Side-chain swaps in a minibinder against a sunflower beta-barrel domain protein

The surface that the binder covered combined a beta strand bearing hydrophobic side chains, a neighbouring helix, and loops, one of which presented an arginine. It belonged to the Retrovirus-related Pol polyprotein from transposon TNT 1-94-like beta-barrel domain-containing protein of Helianthus annuus. Nothing here was measured; every structure and outcome was a computed prediction.

Target sequence: MGRMNMSCGDNGYFDECKDIKSDTEPAKVVHNEVIGLITVNEDPALSKMRRRGWYLASRCTVHVCNSRDMFVEYHPLSGHEVILDNKNHVEVAGIGSVVLRFTTGKVLTLSNVFHIPAISKCLVSLGKLAKIGLSMSFDAGGVIIVEKNRQTVGEGYNEDGLFRLRIVEE

Starting binder, 70 residues: MIEYEDFELEYNLYLNGFEKVGDKEAIKELKEAHKKVVKAFKNGASEETKHKLWDEMERVFFKHMKKYQQ

Computed backbone of the complex, before any changes:
């Protein structure tokens, strides 16, 4: 049953997770590096409640998750930040992979997801999704379909100007 | 930090949705907004300008998407 490790070993299964070796070398932090941009508004009142949903986000260069427990592979980071749309910087605590289970029964593995405890929403970069061959469409009933190779992977809907994915909650 | 290739990928995702439902008005307006962003990239506009124009294109997308969400 070692199929997962064979798939990951030499083909970049987690994309650039192996190239980020912060957990194997002491970090010499002089100044934080900006490694991403998030354009979704953060509401301080909502951050106390921590939303559990996953949202598609345009103009976001990275996938982000606020919950360490979501990661199936994780490497701590220090000295790295992302910029929010209000120009504030938030620190990245780590990077890893997250498995999303859609209500359709399909599974999507996200690589190079940044762990950012301070952000209120988990975000999937629309541009990075497109690079791995996923697309988005909709029908007259207003259901947002996430597809790969013309096969439905998952669904989403518009929640207050953000596309929320229909994920199986724990 | 925003790359032209990433912008084109996101634009094509928006366009594909309206093409599948045959919404000619949405396609026209989305293409007009797209041209402004493309020009900004070609002219070396500031990151702020590229973000502003990209945001305007996204608003065109949401405006027309409401016709399908009830």
């Amino acid at each position: 049953m070692g199929r997962m490790n064979m798939s990951c070993g030499d083909n970049g299964y987690f994309d650039e997770c192996k190239d980020i070796k912060s957990d194997t070398e002491p970090a010499k932090v002089v100044h934080n590096e900006v490694i991403g941009l998030i354009t979704v508004n953060e509401d301080p009142a909502l951050s106390k409640m921590r939303r559990r949903g996953w949202y598609l986000a345009s103009r976001c260069t990275v996938h982000v998750c606020n919950s360490r427990d979501m990661f199936v592979e994780y490497h701590p980071l220090s000295g790295h930040e992302v910029i929010l749309d209000n120009k504030n910087h938030v620190e990245v605590a780590g990077i890893g992979s997250v498995v999303l289970r859609f209500t359709t029964g399909k599974v999507l593995t996200l690589s190079n997801v940044f762990h950012i405890p301070a952000i209120s929403k988990c975000l999937v970069s629309l541009g990075k999704l497109a690079k791995i061959g996923l697309s988005m469409s909709f029908d007259a009933g207003g259901v947002i379909i996430v597809e790969k190779n013309r096969q439905t992977v998952g669904e989403g809907y518009n929640e207050d100007g953000l596309f929320r994915l229909r994920i199986v909650e724990e | 930090m925003i790359e032209y290739e990433d912008f084109e990928l996101e634009y094509n995702l928006y366009l594909n949705g309206f093409e599948k439902v045959g919404d000619k008005e949405a396609i026209k307006e989305l293409k007009e907004a797209h041209k402004k962003v493309v020009k900004a990239f070609k002219n070396g506009a500031s990151e702020e300008t590229k973000h502003k124009l990209w945001d305007e294109m996204e608003r065109v997308f949401f405006k027309h998407m409401k016709k399908y969400q009830q």

The binder met this surface with its first and third helices. From helix 1, Leu9 and Leu13 lay against the target helix around Ala130, while Phe18 and Val21 rested on target Phe138. From helix 3, Trp54, Asp55 and Glu58 gathered around target Arg59, and Phe61, Phe62 and Met65 covered target Phe163. A script chose the swaps, and each step was built on and compared with the best design so far, called the template.

Step 1 combined Ile2Lys, Leu9Phe and Met65Val, and predicted binding was essentially unaltered. Binder position 2, in a loop, had no lasting target contact with either side chain. In helix 1, Phe9 kept target Ala130 and traded Lys131 for Leu126, while in helix 3, Val65 lay on target Phe138 instead of Phe163. The binder shifted, its His51 gaining a hydrogen bond to target Arg59 and its Asp6 losing a salt bridge to target Lys131. Gains and losses may have cancelled, and the starting design remained the template.

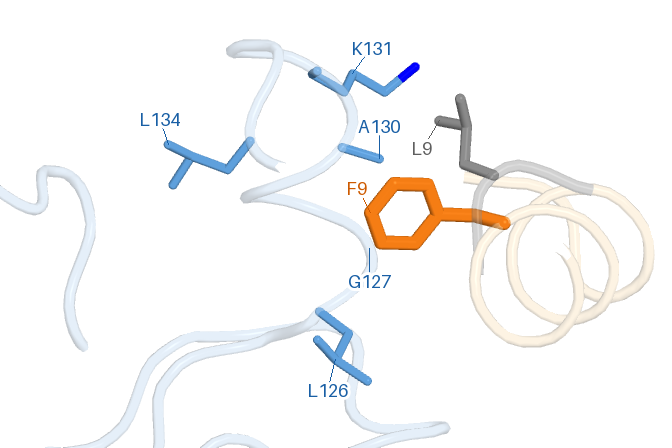
Leu9Phe beside target Leu126, Ala130 and Lys131, with the old side chain in gray, the new one in orange and target residues in blue. Here and below, any dashes link polar atoms that lie close in one sampled model; a bond that most other predictions lack is treated as absent in the text.

Where His51Ser was made, in step 2, computed affinity was preserved. The histidine, in helix 3, had only grazed target Arg59, whereas the serine formed hydrogen bonds with it, including through backbone. Binder Ile2 also came against that arginine. Exposed hydrogen bonds compete with water, which might explain why these brought no clear benefit. The swap was not kept.

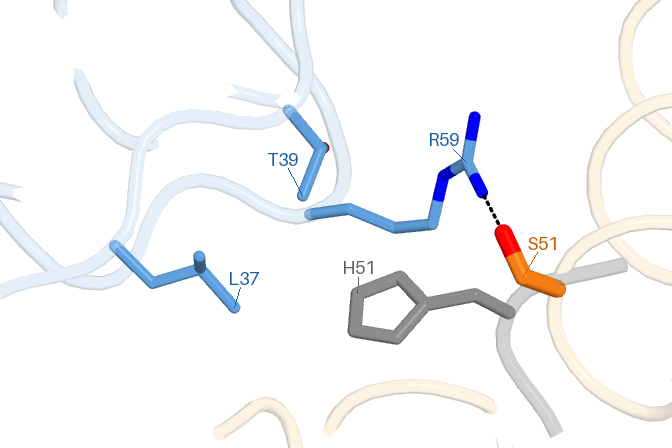
His51Ser with target Leu37, Thr39 and Arg59.

Following Gln69Asn in step 3, the modelled complex showed about the same binding. Near the end of helix 3, the glutamine had leaned on target Asn158. The shorter amide kept that contact and added a hydrogen bond to the same residue's backbone, and binder Phe62 reached target Leu162. The additions made no evident difference, so the template stood.

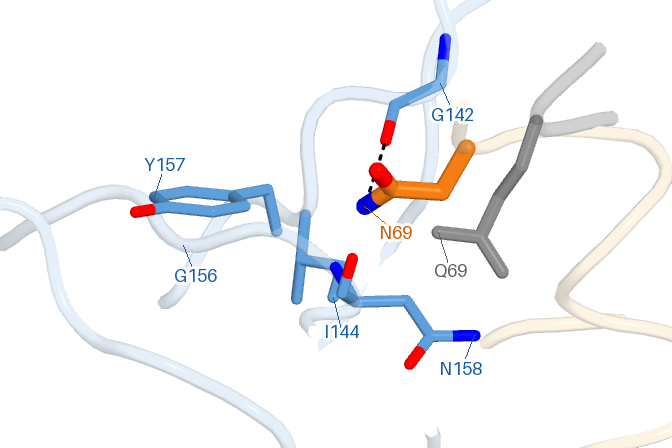
Gln69Asn near target Ile144, Tyr157 and Asn158.

In step 4, the predicted affinity of the Leu9Tyr variant came out even with the template's. Leucine had touched target Ala130 and Lys131, and tyrosine retained only Ala130. As in step 1, an aromatic ring here seemed to offer no advantage, and leucine stayed.

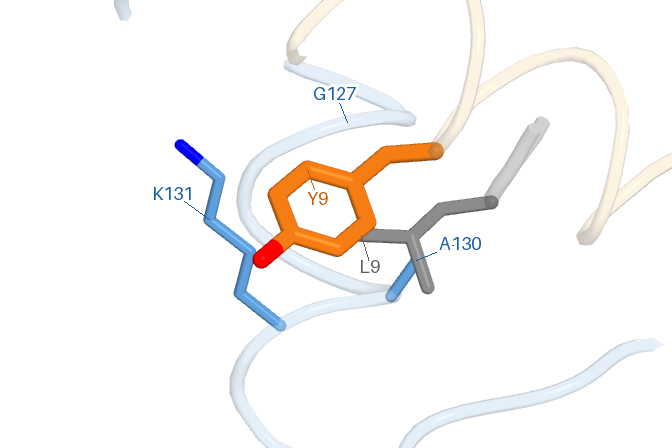
Leu9Tyr with target Gly127, Ala130 and Lys131.

Step 5 brought together Glu10Thr, His51Asn and Trp54Phe, for which the computed binding outlook was likely neutral. Glu10, in binder helix 1, had fitted against target Ser58, Leu126 and Gly127 and hydrogen-bonded to the backbone of Arg59 and Gly127; threonine merely brushed Ser58. In helix 3, Asn51 was as marginal to target Arg59 as histidine had been, and Phe54 lay against it as tryptophan had. Binder Tyr14 gained a hydrogen bond to target Ser58, and binder Ile2 met target Arg59, perhaps making up for the glutamate. None of these swaps was carried forward.

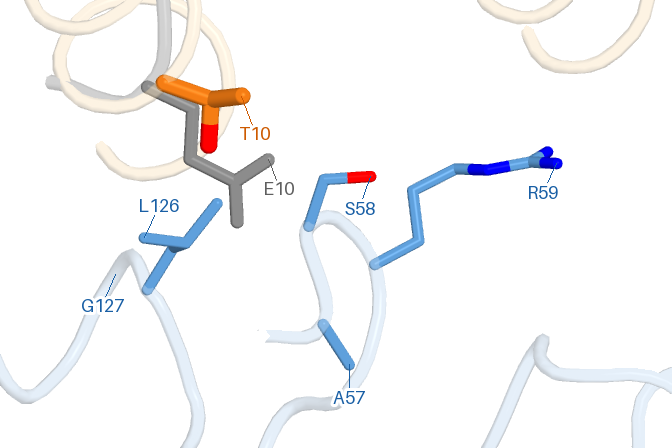
Glu10Thr among target Ser58, Arg59, Leu126 and Gly127.

With Asp6Phe, Leu13Phe and Lys66Leu installed in step 6, the design was predicted to be a superior binder. In helix 1, position 6 gave up its salt bridge to target Lys131 and laid a ring against Cys60, Thr61 and Gly127. Binder Leu13 had touched target Leu126, Ala130 and Ser135; the phenylalanine kept Leu126 and extended over Met136, Ser137, Ile144 and Phe163, a largely hydrophobic patch. Position 66, in helix 3, made no persistent contact before or after.

The binder also settled differently, its Glu5 taking over the salt bridge to target Lys131 and its His51 hydrogen-bonding to target Arg59. Greater burial of nonpolar surface was a plausible cause of the gain, although this step could not apportion credit among the swaps. All three entered the new template.

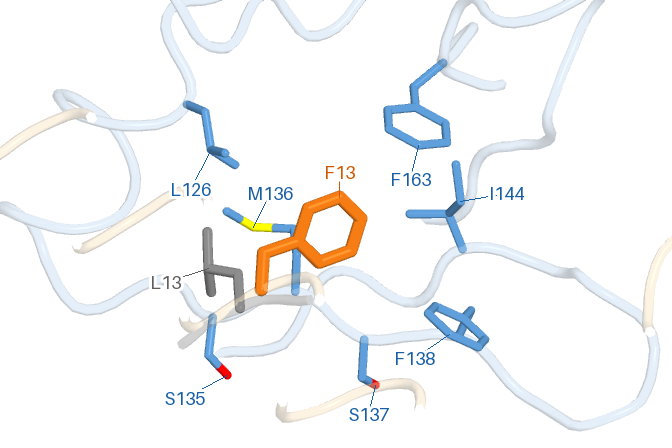
Leu13Phe with target Leu126, Met136, Ser137, Ile144 and Phe163.

Following Glu10Asp, Phe62Leu and Tyr68His in step 7, predicted binding was reduced. The shorter Asp10 still touched target Ser58 but no longer hydrogen-bonded to it. In helix 3, Leu62 held target Phe163 and let go of Gly161. Binder Tyr68 had rested on target Ala140, with a backbone-to-backbone hydrogen bond to Gly142, whereas histidine only skimmed that loop. The bond from binder His51 to target Arg59 also disappeared. Any of these losses could have contributed, and the swaps were dropped.

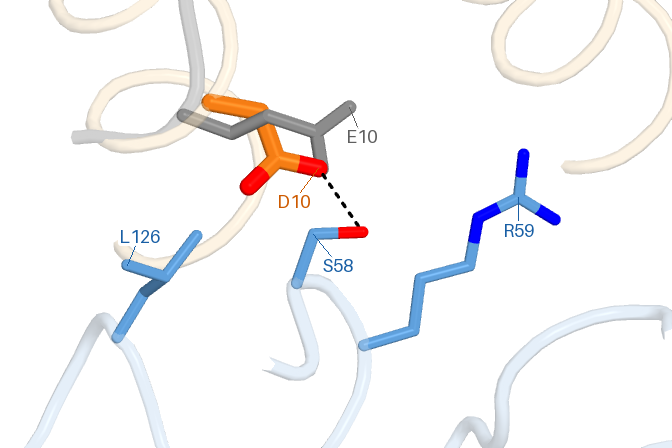
Glu10Asp beside target Ser58, Arg59 and Leu126.

When step 8 made Glu10Gln alone, the expected affinity held steady. Glutamine has the reach of glutamate without its charge, and it kept both the contact and the hydrogen bond with target Ser58. A negative charge therefore seemed unnecessary here. The template retained Glu10.

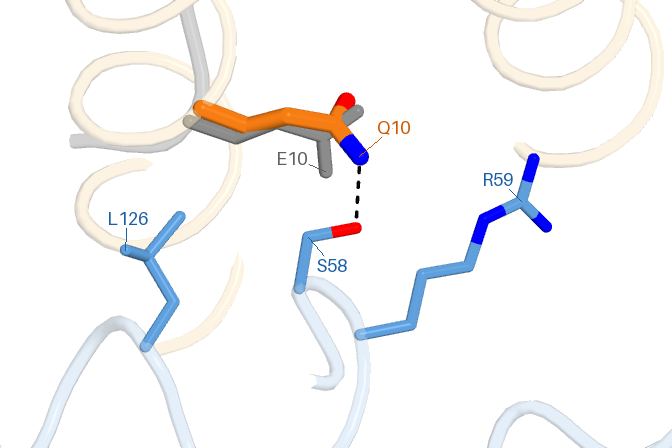
Glu10Gln beside target Ser58, Arg59 and Leu126.

After Phe18Ser in step 9, the complex showed impaired binding in the prediction. This ring in helix 1 had sat against target Phe138, which the small, polar serine hardly reached. A new contact between binder Met65 and target Phe163 apparently did not make up for the lost aromatic pairing, and Phe18 was retained.

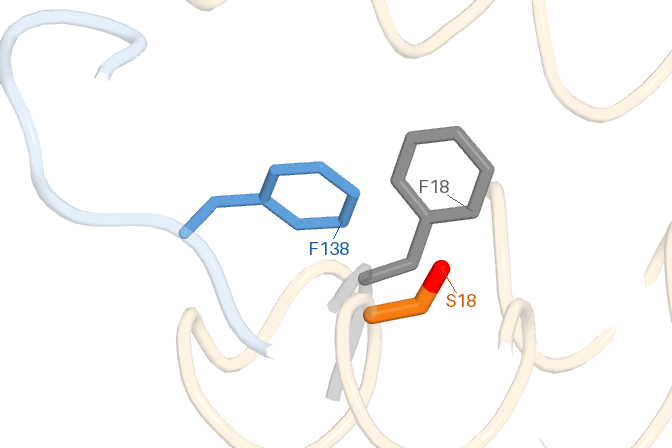
Phe18Ser next to target Phe138.

In step 10, the Asn16Arg variant came out far ahead of the template in predicted affinity. From helix 1, asparagine had scarcely reached target Met136 and Ser137. The longer arginine hydrogen-bonded to the backbone of Met136. Exposed strand backbone can offer carbonyl oxygens to a donor, so the gain probably came from placing one at a suitable distance. This variant became the template.

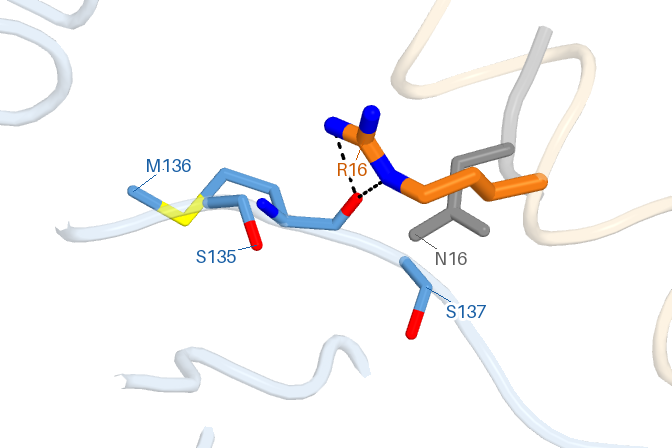
Asn16Arg alongside target Ser135, Met136 and Ser137.

For Phe61Ala, in step 11, the modelled outlook for binding was neutral. The ring in helix 3 had contacted target Phe138 and Phe163, and alanine held neither. Other binder residues closed in, with Phe13 reaching target Phe138, Lys20 reaching target Asp139 and Met65 reaching target Phe163. They may have covered for the missing ring. The template kept Phe61.

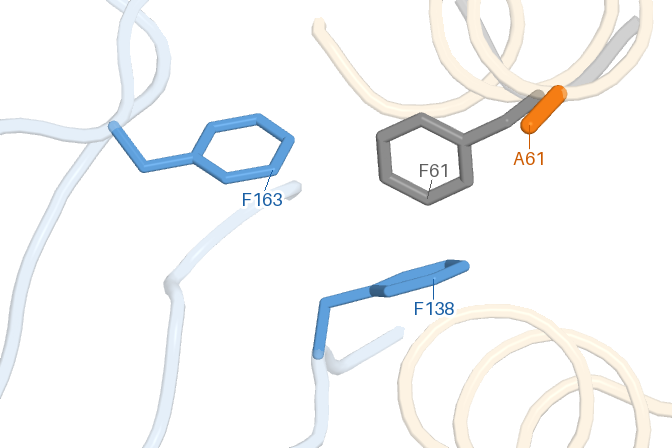
Phe61Ala with target Phe138 and Phe163.

With Leu9Phe, Lys20Leu and Phe61Met in place, step 12 gave what was predicted to be an inferior binder. Position 9 moved from target Leu126 and Ala130 to Gly127, Ala130 and Lys131. Lys20, in binder helix 1, had hydrogen-bonded to target Ser137, which a leucine side chain cannot do, and Met61 found no stable partner.

As the binder shifted, its Phe13 picked up target Leu126 and Phe138, and its Glu58 came to lie on target Arg59. However, binder Phe6 lost target Cys60, binder Phe62 lost target Phe163, and Arg16 lost its bond to the target backbone. The broken hydrogen bonds along the strand were a possible cause, but no single swap could be blamed. All were discarded.

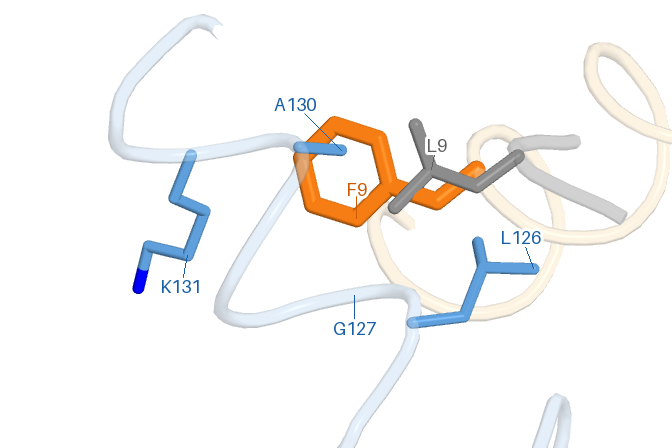
Leu9Phe with target Leu126, Gly127, Ala130 and Lys131.

Following Phe13Met in step 13, computed binding was greatly reduced. Methionine still reached target Met136 and Phe163 but left Ser137 and Ile144, while binder Met65 gained target Gly142. This swap isolated position 13 and suggested that hydrophobicity alone was insufficient: a broad, rigid ring seemed to fill the patch as a flexible chain could not. Phe13 stayed.

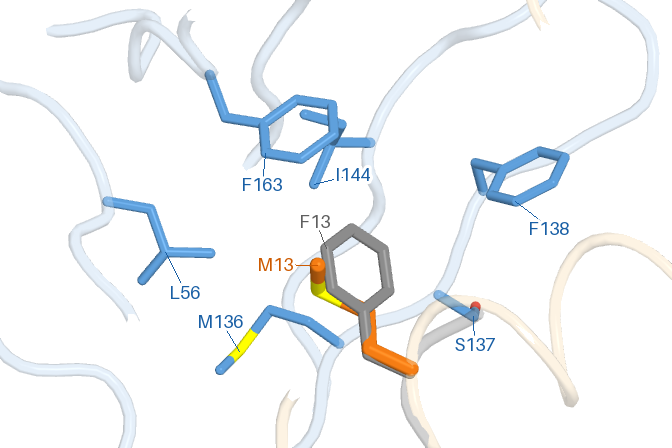
Phe13Met among target Met136, Ser137, Ile144 and Phe163.

Where Phe6Trp, Phe61Ile and Gln69Tyr were made together, in step 14, predicted affinity fell steeply. The bulkier Trp6 kept target Thr61 but exchanged Cys60 and Gly127 for Lys131. Binder Ile61 had no sustained contact, and Tyr69 lay on target Asn158 and Phe163, where glutamine had only grazed Asn158.

The binder moved, and its Phe13 gained target Leu126 while coming away from Ser137, Ile144 and Phe163. Binder Lys20 and Val21 settled against target Ser137 and Phe138, respectively. Given step 13, the displacement of Phe13 was a likely contributor, though which swap drove it remained unknown. The template was unchanged.

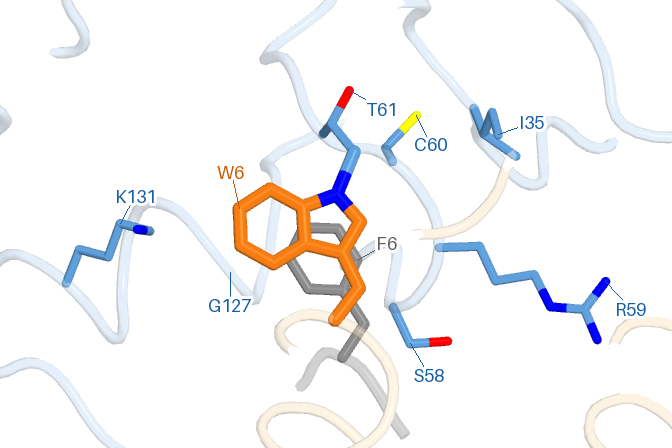
Phe6Trp near target Cys60, Thr61, Gly127 and Lys131.

Following Asp55Gln in step 15, the modelled complex showed severely impaired binding. The aspartate in helix 3 had formed a salt bridge with target Arg59, and neutral glutamine merely lay against it. In the altered pose, binder Glu10 traded its hydrogen bond to target Ser58 for one to the Arg59 backbone and touched Leu126. Binder Phe6 exchanged target Cys60 for Lys128, and binder Phe13 lost target Ile144. The charge pair thus appeared to help position the whole binder, and Asp55 was kept.

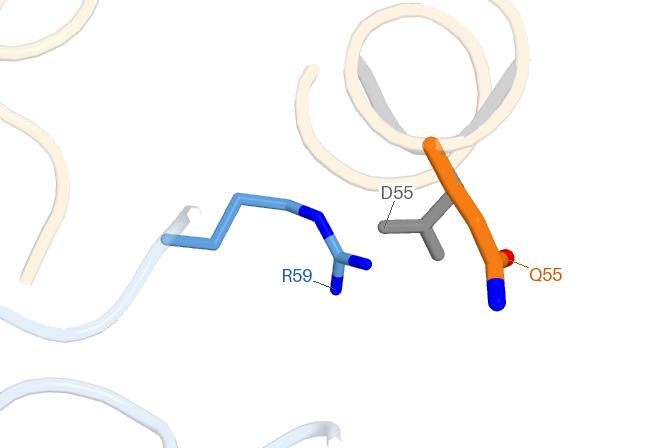
Asp55Gln with target Arg59, the old binder laid onto the new pose.

In step 16, the predicted affinity of the Arg16Met variant came out far behind the template's. Methionine is long but has no side-chain donor, so the bond to the backbone of target Met136 vanished, leaving only faint contact with Ser135 and Met136. The binder shifted, its Phe13 losing target Phe163 and its Val21 moving from target Ala140 to Phe138. New hydrogen bonds from binder Glu58 to target Ser58 and from binder Gln70 to the backbone of target Gly141 did not compensate. Together with the earlier asparagine, this implied that position 16 needed both reach and a donor. Arg16 remained.

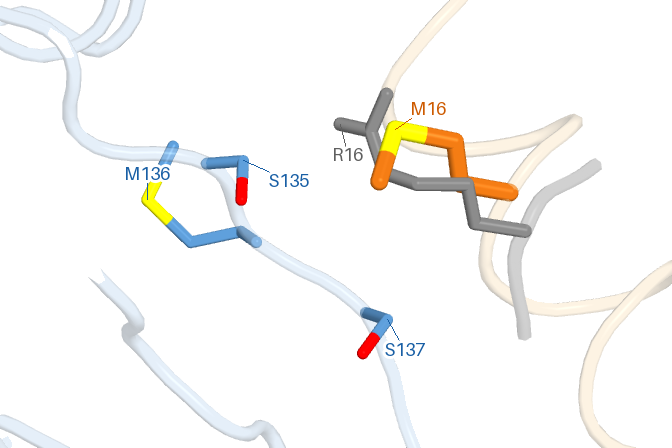
Arg16Met alongside target Ser135, Met136 and Ser137.

For Met65Phe, in step 17, the computed binding outlook was strongly positive. From helix 3, methionine had rested only on target Phe138. The ring kept that contact and spread to Gly142, Ile144 and Asn158, probably filling space that the slimmer chain had left open. This was consistent with the lack of gain from the small valine in step 1, although other swaps had accompanied it. Phe65 was carried forward.

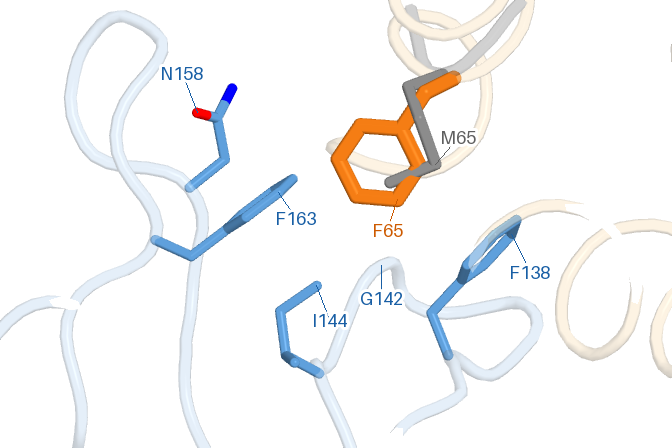
Met65Phe among target Phe138, Gly142, Ile144 and Asn158.

The best design overall was that of step 17, carrying Asp6Phe, Leu13Phe, Asn16Arg, Met65Phe and Lys66Leu. It was predicted to bind far better than the starting design, and its interface was modelled with confidence.

Final binder: MIEYEFFELEYNFYLRGFEKVGDKEAIKELKEAHKKVVKAFKNGASEETKHKLWDEMERVFFKHFLKYQQ

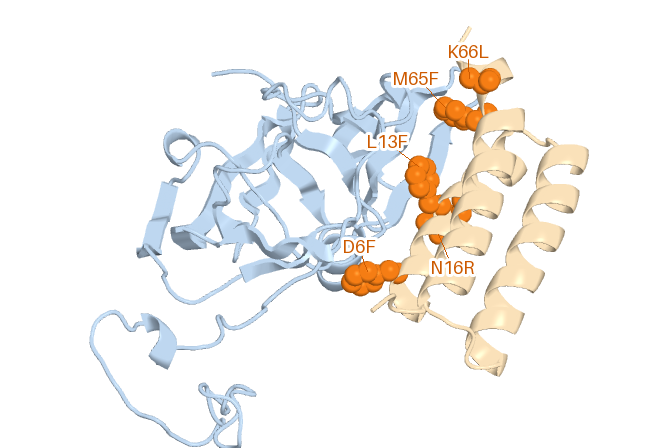
The whole final complex, with the target in pale blue, the binder in pale orange and the side chains that differ from the start as orange spheres.

Against this target, the predictions favored aromatic rings over the hydrophobic patch formed by Met136, Phe138, Ile144 and Phe163. Single swaps supported phenylalanine at binder positions 13, 18 and 65. They also supported polar anchors, with a long donor, arginine, at position 16 for the backbone of target Met136, and an acid, aspartate, at position 55 for target Arg59. Binder Phe6 and Leu66 were never tested alone, and only the former steadily touched the target. The case for keeping binder Lys20, Phe62 and Tyr68 likewise rested on combined swaps.

The predictions were indifferent to tyrosine at binder position 9, glutamine at 10, serine at 51, alanine at 61 and asparagine at 69, even where hydrogen bonds were added. They favored avoiding a flexible chain in place of the ring at 13, a small polar residue at 18, a short or non-donating side chain at 16, a neutral residue at 55, and combinations that pulled binder Phe13 or Arg16 away from their partners on the target strands.